The target is a DUF1934 domain-containing protein from Limosilactobacillus gastricus, or possibly one domain of it. Its binding site spans strands and adjoining loops, with basic side chains beside a hydrophobic patch. The binder is an antibody Fv, numbered sequentially along each chain. All structures and outcomes here are computed, and none has been tested by experiment.

Target sequence: MVLQQAVTVEVSSLIRQGNQQEEFAFQEPGQLVQMGNQKRYLRYVERQNELETPIQFRFDQDQVILSRHGQLRSTMVFDQHQATISKYPTVYGVIDLTVRTQDLKVTIDWLRGQGEVWIKYQLLNQGQLLGNYQIKLQFKA

Starting antibody: VH: EVQLVQSGAEVKKPGESLKISCKGSGYSFTNAYIGWVRQMPGKGLEWMGIIKMSDSDTRYSPSFQGQVTISADKSISTAYLQWSSLKASDTAMYYCARSETDDFEFDFWGQGTLVTVSS VL: DIQMTQSPSSLSASVGDRVTITCRASQSIVIALNWYQQKPGKAPKLLIYAADILESGVPSRFSGSGSGTDFTLTISSLQPEDFATYYCQQVDDYPLTFGQGTKVEVK

A model of the two together, with the target as the first chain:
């Protein structure tokens, strides 16, 4: 059985890199998608500074997979049980970023089309901490 | 840069065995999926089956189940398609294609391996 | 098995035409649909995935739409390099079946 629902997505992001901290908050229309009872997604388009970037979150049992479909596609896997590697393409080749997930909470009522996702993580390059990051998603049909 | 390089064209007789390869480079294939697609002369694309490189989990189209073997050697980033006894009807172009995840967006394809089976 | 039916099987068009190709699934696949372009002697090229997302490097004249069972590929203004065969593929459930193809020929 498959389910597709329109939702309003509220996104909050916190970025801490060195001595700098940035916060972003926005609201976008989006969709909750459930396919084959095994694959579950939140999709929306991030609109910032005249750029439109399709965003997809995939919710697996113990992982959340964030895909950004801009001019350069990137994927991050959030897993509390182990660090993961994000392969980030650049003009000089693929850079391996280590994603260390500190907190991952996913509460989604698929029948009512509402939920909350909280992700706290770090990015490292060759063992060096690049920053601390938080993403909060709230959505309602 | 991601590339899938397939083994070269093959000319075989009915009853012979064959194993063709699809080698990936420029990207980690550890969690990738490699699908195999047949295209008979003048015909459309047919999905044959797929293998997950990390654990060799393999799924076949019912039309190809028992007719071919799909396997992998992840240490060299290579997937294989194999026949134990070729038939003239196996004459076709065979493609491999990669998806990073089981969302199955096949974004990179091999160049194809032409297999000709005739006496 | 999910059957994919493309329409038309072939069409003739001129440069500058708007071209529309449809694909129908035998059961709902929600948005699990890819579109490919194939030129003679070449491997297929992914154009669109998840029904409506353009693959990196694909010209914006290509667009996809639809969900459920009925899907459409549109070329807003056909270019000389767009004469090719187009395939849809469902990726919702095994086997990951292709449509029969649509050949776009010069008029």
């Amino acid at each position: 059985m498959v389910l597709q629902q329109a939702v309003t997505v509220e996104v909050s992001s916190l970025i801490r890199q060195g001595n700098q901290q940035e916060e972003f908050a926005f609201q976008e229309p989006g969709q909750l998608v459930q396919m084959g009872n095994q694959k579950r997604y939140l999709r929306y388009v991030e609109r910032q500074n005249e750029l439109e970037t399709p965003i997809q979150f995939r919710f697996d049992q113990d992982q959340v997979i964030l895909s950004r479909h801009g001019q350069l596609r990137s994927t991050m896997v959030f897993d509390q049980h182990q660090a993961t590697i994000s392969k980030y393409p650049t003009v000089y080749g693929v850079i391996d970023l280590t994603v260390r997930t500190q907190d991952l909470k996913v509460t989604i009522d698929w029948l009512r089309g509402q939920g909350e996702v909280w992700i706290k993580y770090q990015l490292l390059n060759q063992g060096q901490l690049l920053g601390n990051y938080q993403i909060k998603l709230q959505f309602k049909a | 840069e991601v590339q899938l390089v397939q083994s070269g064209a093959e000319v075989k007789k009915p009853g012979e065995s064959l194993k063709i390869s699809c080698k990936g480079s420029g990207y980690s294939f550890t969690n990738a999926y490699i699908g195999w697609v047949r295209q008979m002369p003048g015909k459309g694309l047919e999905w044959m089956g797929i293998i997950k490189m990390s654990d060799s989990d393999t799924r076949y189209s019912p039309s190809f189940q028992g007719q071919v073997t799909i396997s992998a050697d992840k240490s060299i980033s290579t997937a294989y398609l194999q026949w134990s006894s070729l038939k003239a009807s196996d004459t076709a172009m065979y493609y491999c294609a990669r998806s990073e995840t089981d969302d199955f967006e096949f974004d990179f394809w091999g160049q194809g391996t032409l297999v000709t089976v005739s006496s | 098995d999910i059957q994919m039916t493309q329409s038309p099987s072939s069409l003739s068009a001129s440069v500058g035409d708007r071209v529309t190709i449809t694909c129908r699934a035998s059961q709902s696949i929600v948005i699990a649909l890819n579109w490919y372009q194939q030129k003679p002697g070449k491997a297929p090229k992914l154009l669109i995935y998840a029904a409506d997302i353009l693959e990196s490097g694909v010209p914006s004249r290509f667009s996809g739409s639809g969900s459920g069972t009925d899907f459409t590929l549109t070329i807003s203004s056909l270019q000389p390099e767009d004469f090719a065969t187009y395939y849809c593929q469902q990726v919702d459930d095994y086997p990951l079946t292709f449509g029969q193809g649509t050949k776009v020929e010069v008029k």

In the starting model, heavy-chain Asp102 and Asp103 pair with target Arg58, heavy-chain Glu105 with target Arg73, and light-chain Asp52 with target Arg43. Light-chain Val30 and Ile31 rest on the patch around target Val33 and Met35. Each mutant is built on the current lead, initially this antibody, and compared with it.

The mutant with heavy-chain alanine 32 to aspartate is predicted to bind more tightly than the starting antibody, and becomes the current lead. Neither side chain makes steady target contact from this CDR-H1 position. Light-chain Ile53 newly packs against target Pro54, so any benefit is probably indirect.

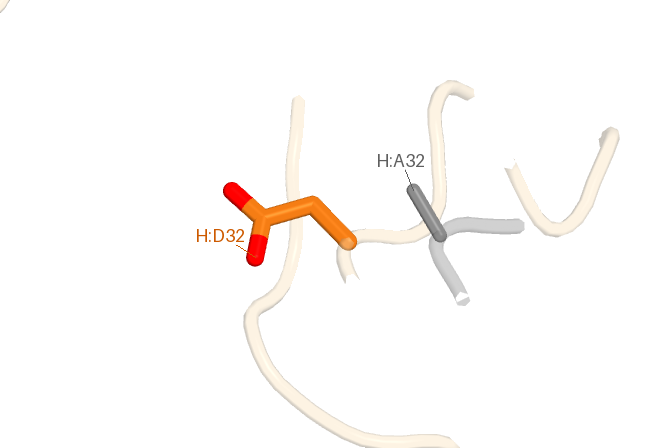
Heavy-chain alanine 32 to aspartate, with the old side chain gray and the new orange; target residues, blue in these close-ups, are too distant to appear. In every panel, a dashed line is a polar contact in that particular model; the discussion ignores those that don't recur across predictions.

After heavy-chain phenylalanine 106 to leucine, predicted binding is about the same. This CDR-H3 position has no lasting target contact in either form. Heavy-chain Asp103 gains a salt bridge to target Lys39 without evident benefit, and the mutation is set aside.

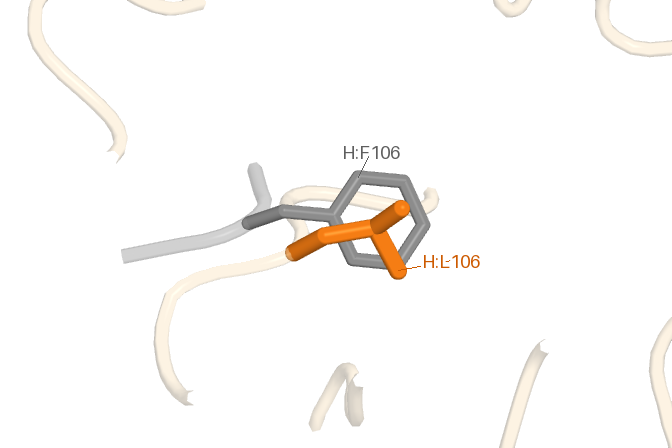
Heavy-chain phenylalanine 106 to leucine, with no target residue in range.

With heavy-chain aspartate 57 to lysine and threonine 101 to aspartate, the modelled hold on the target loosens, and the pair is dropped. Position 57, in CDR-H2, stays off the interface. In CDR-H3, Asp101 forms a salt bridge to target Arg73 where threonine made no steady contact, while neighboring Asp102 loses its bridge to target Lys39. An added charge pair is no guarantee of improvement.

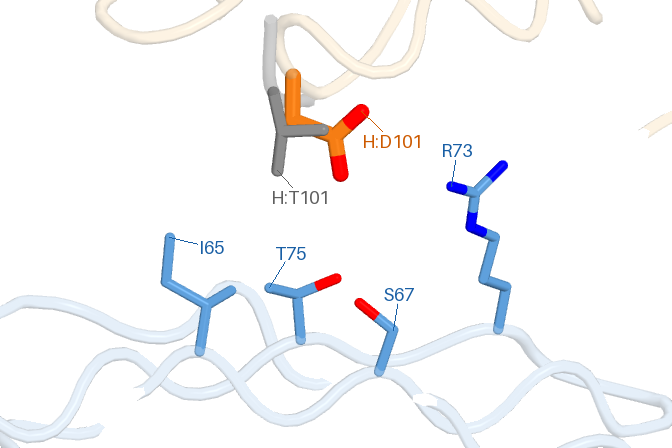
Heavy-chain threonine 101 to aspartate, with target Ile65, Ser67, Arg73 and Thr75.

Changing heavy-chain glycine 26 to leucine has essentially no effect on predicted binding. The CDR-H1 glycine only grazes target Val94, and the larger leucine finds no steady contact. The current lead stands.

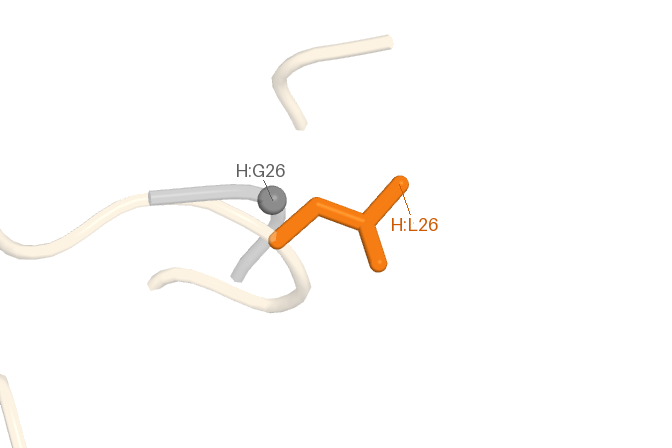
Heavy-chain glycine 26 to leucine, with no target residue nearby.

Combining heavy-chain glutamate 105 to glutamine with light-chain aspartate 92 to tyrosine gives a tighter predicted binder, and both are carried forward. The CDR-H3 glutamine replaces a salt bridge to target Arg73 with a hydrogen bond. In CDR-L3, the tyrosine keeps the backbone hydrogen bond to target Asn37 and adds one to the backbone of target Gly36. Better engagement of this loop may help, but the two contributions cannot be separated.

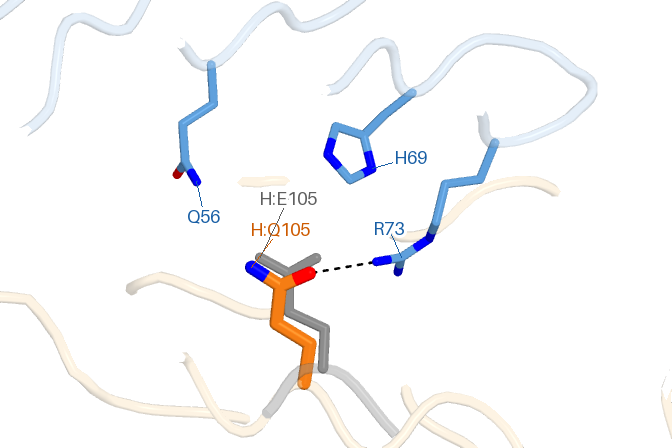
Heavy-chain glutamate 105 to glutamine, with target Gln56, His69 and Arg73.

In the mutant pairing heavy-chain aspartate 57 to lysine with phenylalanine 106 to leucine, computed recognition of the target roughly equals that of the current lead. Neither position engages the target. Small shifts elsewhere may cancel: light-chain Val30 gains packing on target Val2, for example, while light-chain Ile31 loses it on target Met35. Neither mutation is kept.

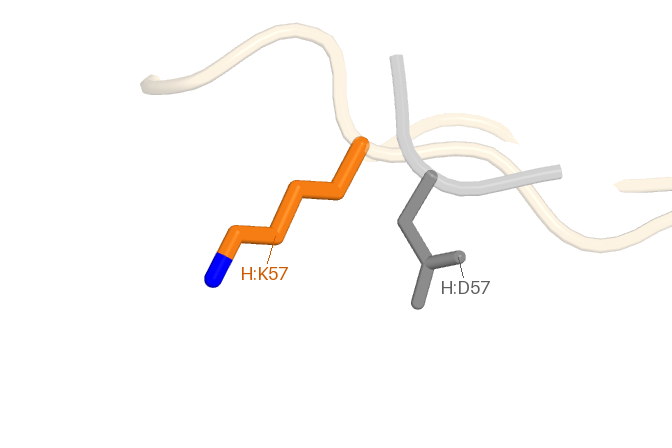
Heavy-chain aspartate 57 to lysine, with no target residue in range.

The antibody with heavy-chain aspartate 102 to isoleucine is expected to bind far more weakly, and is rejected. In the current lead, this CDR-H3 aspartate forms salt bridges with target Lys39 and Arg58, plus a backbone hydrogen bond to Lys39. Hydrophobic isoleucine cannot pair with those charges, and no reliable bound arrangement emerges.

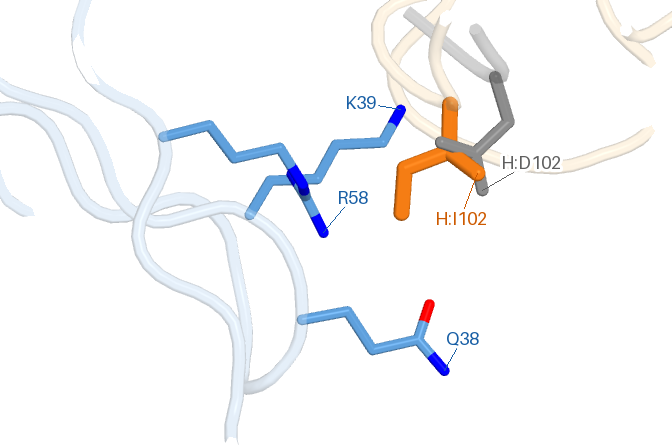
Heavy-chain aspartate 102 to isoleucine, with target Gln38, Lys39 and Arg58.

After heavy-chain aspartate 102 to glutamine, predicted binding is greatly reduced. Glutamine can form hydrogen bonds, yet the complex again cannot be modelled with confidence. The two replacements suggest that polarity is insufficient and that a short, negatively charged side chain matters here. Aspartate stays.

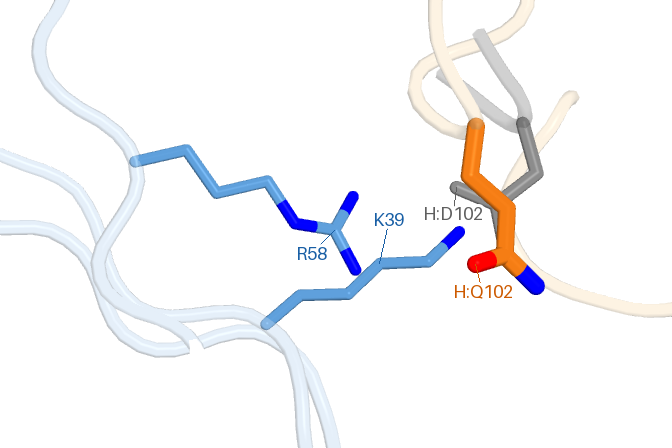
Heavy-chain aspartate 102 to glutamine, with target Lys39 and Arg58.

With heavy-chain aspartate 57 to lysine alone, the modelled hold is about unchanged, and the current lead remains. The position still makes no steady contact. Heavy-chain Asp102 loses its salt bridge to target Lys39 at no apparent cost, suggesting that target Arg58 is its more important partner.

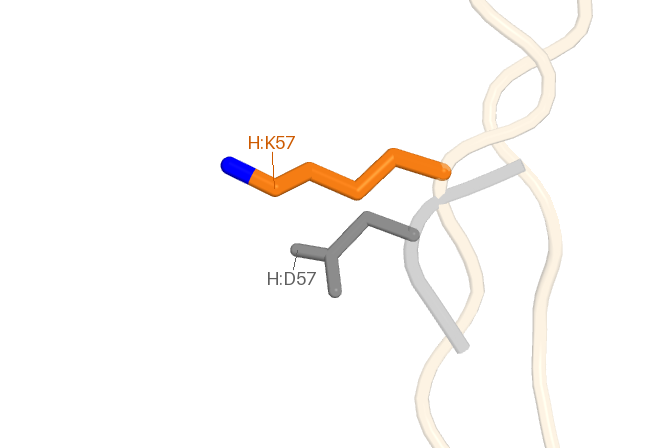
Heavy-chain aspartate 57 to lysine, too far from the target for any of its residues to appear.

Changing heavy-chain threonine 101 to serine and aspartate 107 to proline weakens predicted binding, and both are discarded. Position 101 has no steady contact either way. Asp107, in CDR-H3, had formed a salt bridge with target Arg73, which proline merely brushes. The lost charge is a plausible cause, although proline may also distort the loop and the serine is not tested alone.

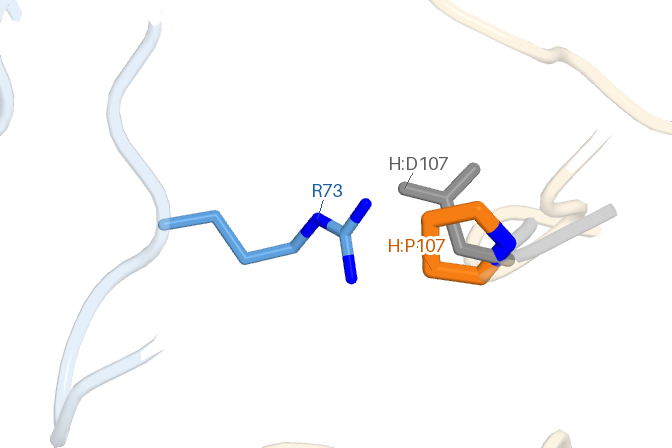
Heavy-chain aspartate 107 to proline, with target Arg73.

Heavy-chain aspartate 107 to glycine together with light-chain isoleucine 31 to valine yields a much looser predicted binder, which is not pursued. Glycine gives up the salt bridge to target Arg73. In CDR-L1, the shorter valine makes only glancing contacts where isoleucine packed against target Val33, Met35 and Arg43. Light-chain hydrogen bonds to target Gln4 and Asn37 also disappear. Either mutation, or both, could be responsible.

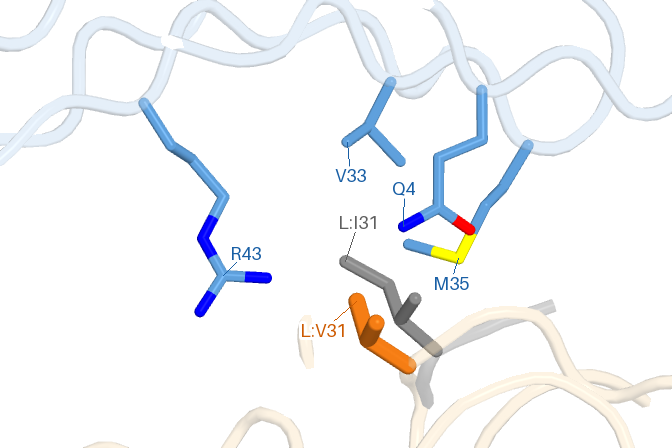
Light-chain isoleucine 31 to valine, with target Gln4, Val33, Met35 and Arg43.

In the mutant with heavy-chain aspartate 57 to lysine and light-chain valine 91 to threonine, computed recognition improves, making this the current lead. Neither position contacts the target steadily. Since the lysine alone was neutral, the CDR-L3 threonine or the combination probably acts indirectly. Light-chain Tyr92 now packs against target Gly36. Target Arg73 trades its hydrogen bond with heavy-chain Gln105 for a salt bridge with heavy-chain Glu100, although the like-charged heavy-chain Arg98 also comes close.

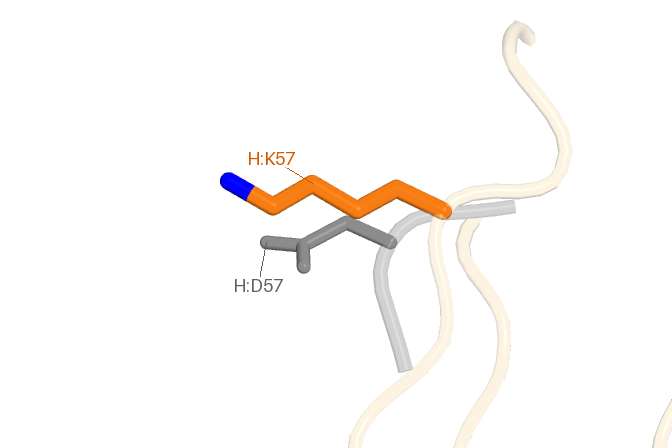
Heavy-chain aspartate 57 to lysine, with no target residue close enough to draw.

The antibody with light-chain tyrosine 49 to methionine is predicted to bind more tightly, and the mutation is retained. Both side chains pack against target His69 from this framework position. Elsewhere, light-chain Val30 gains contact with target Val2 and light-chain Ile31 loses it with target Met35. Flexible methionine may fit more easily, but the contacts do not clearly explain the gain.

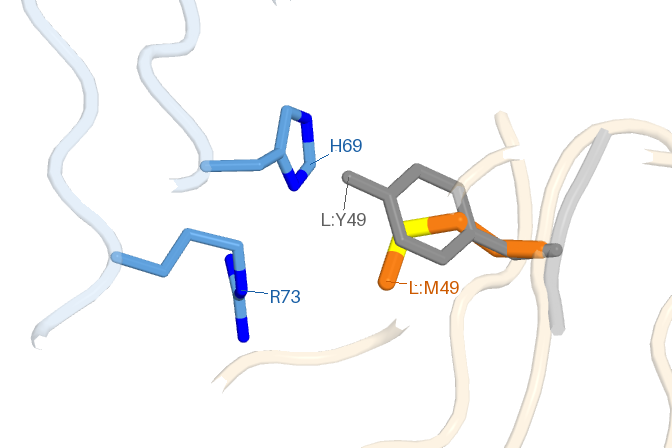
Light-chain tyrosine 49 to methionine, with target His69 and Arg73.

After heavy-chain glutamate 100 to glutamine and light-chain aspartate 52 to glycine, predicted binding is reduced, so the current lead stands. The CDR-H3 glutamine loses both the salt bridge to target Arg73 and the hydrogen bond to target Thr75. The CDR-L2 glycine loses the bridge to target Arg43. A restored hydrogen bond from heavy-chain Gln105 to target Arg73 apparently cannot compensate, though the cost of each mutation is unknown.

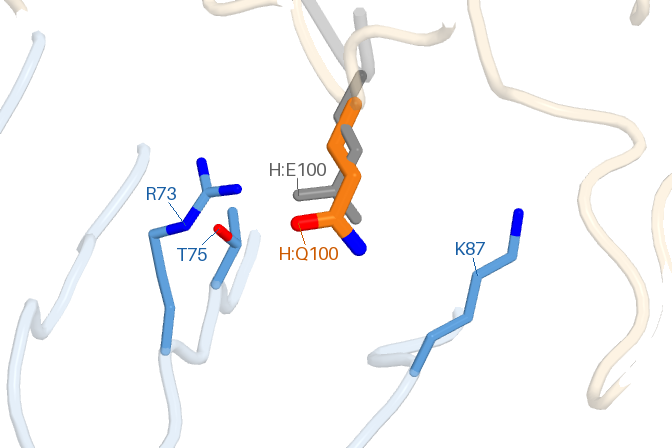
Heavy-chain glutamate 100 to glutamine, with target Arg73, Thr75 and Lys87.

With light-chain valine 30 to phenylalanine, the modelled hold loosens greatly, and valine is kept. The ring preserves this CDR-L1 position's packing against target Val2, Gln4 and Met35 and also reaches target Val33. The contacts alone do not explain the loss; the ring may be too bulky to sit comfortably.

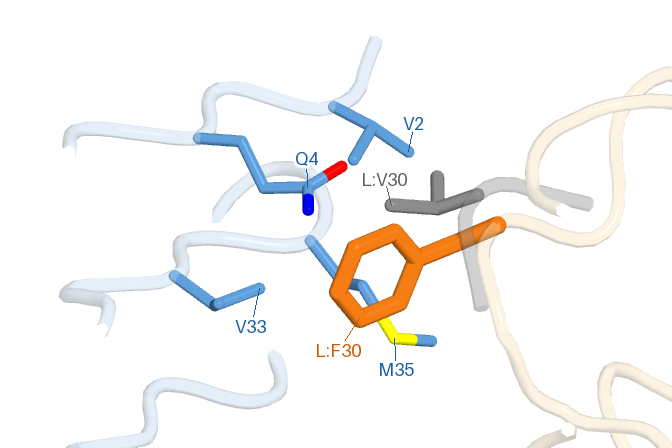
Light-chain valine 30 to phenylalanine, with target Val2, Gln4, Val33 and Met35.

Changing light-chain alanine 32 to tryptophan sharply weakens predicted binding, and is not adopted. The CDR-L1 alanine packs against target Met35, whereas the mutant yields no dependable model of the complex. There is probably no room for so large a side chain.

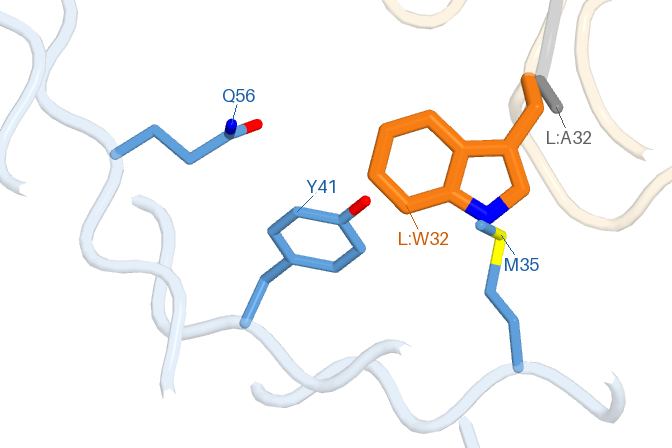
Light-chain alanine 32 to tryptophan, laid onto the earlier design's pose, with target Met35, Tyr41 and Gln56.

The best design overall carries heavy-chain Asp32, Lys57 and Gln105 with light-chain Met49, Thr91 and Tyr92. Its interface is modelled with confidence, and it is predicted to bind far better than the starting antibody.

Final antibody: VH: EVQLVQSGAEVKKPGESLKISCKGSGYSFTNDYIGWVRQMPGKGLEWMGIIKMSDSKTRYSPSFQGQVTISADKSISTAYLQWSSLKASDTAMYYCARSETDDFQFDFWGQGTLVTVSS VL: DIQMTQSPSSLSASVGDRVTITCRASQSIVIALNWYQQKPGKAPKLLIMAADILESGVPSRFSGSGSGTDFTLTISSLQPEDFATYYCQQTYDYPLTFGQGTKVEVK

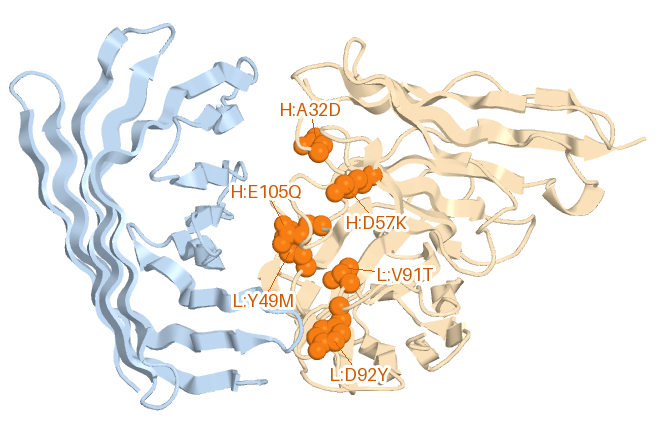
The final complex, with the target pale blue, the antibody pale orange and side chains that differ from the start as orange spheres.

For this target, the predictions favor acidic side chains placed against its arginines. Heavy-chain Asp102, facing target Arg58, has the clearest support, and heavy-chain Asp103 joins it while hydrogen bonding to target Tyr41. Heavy-chain Glu100 and Asp107 at target Arg73, and light-chain Asp52 at target Arg43, also appear worth preserving, although they were changed only in double mutants. More acid is not always favored, as heavy-chain positions 101 and 105 suggest.

The patch around target Val33 and Met35 appears to suit the modest aliphatic side chains of light-chain Val30, Ile31 and Ala32. At target His69 the predictions prefer light-chain Met49 to tyrosine, and light-chain Tyr92 fits beside target Met35 and Asn37. Above all, they advise against neutralizing heavy-chain Asp102 or placing large aromatic rings at light-chain positions 30 and 32.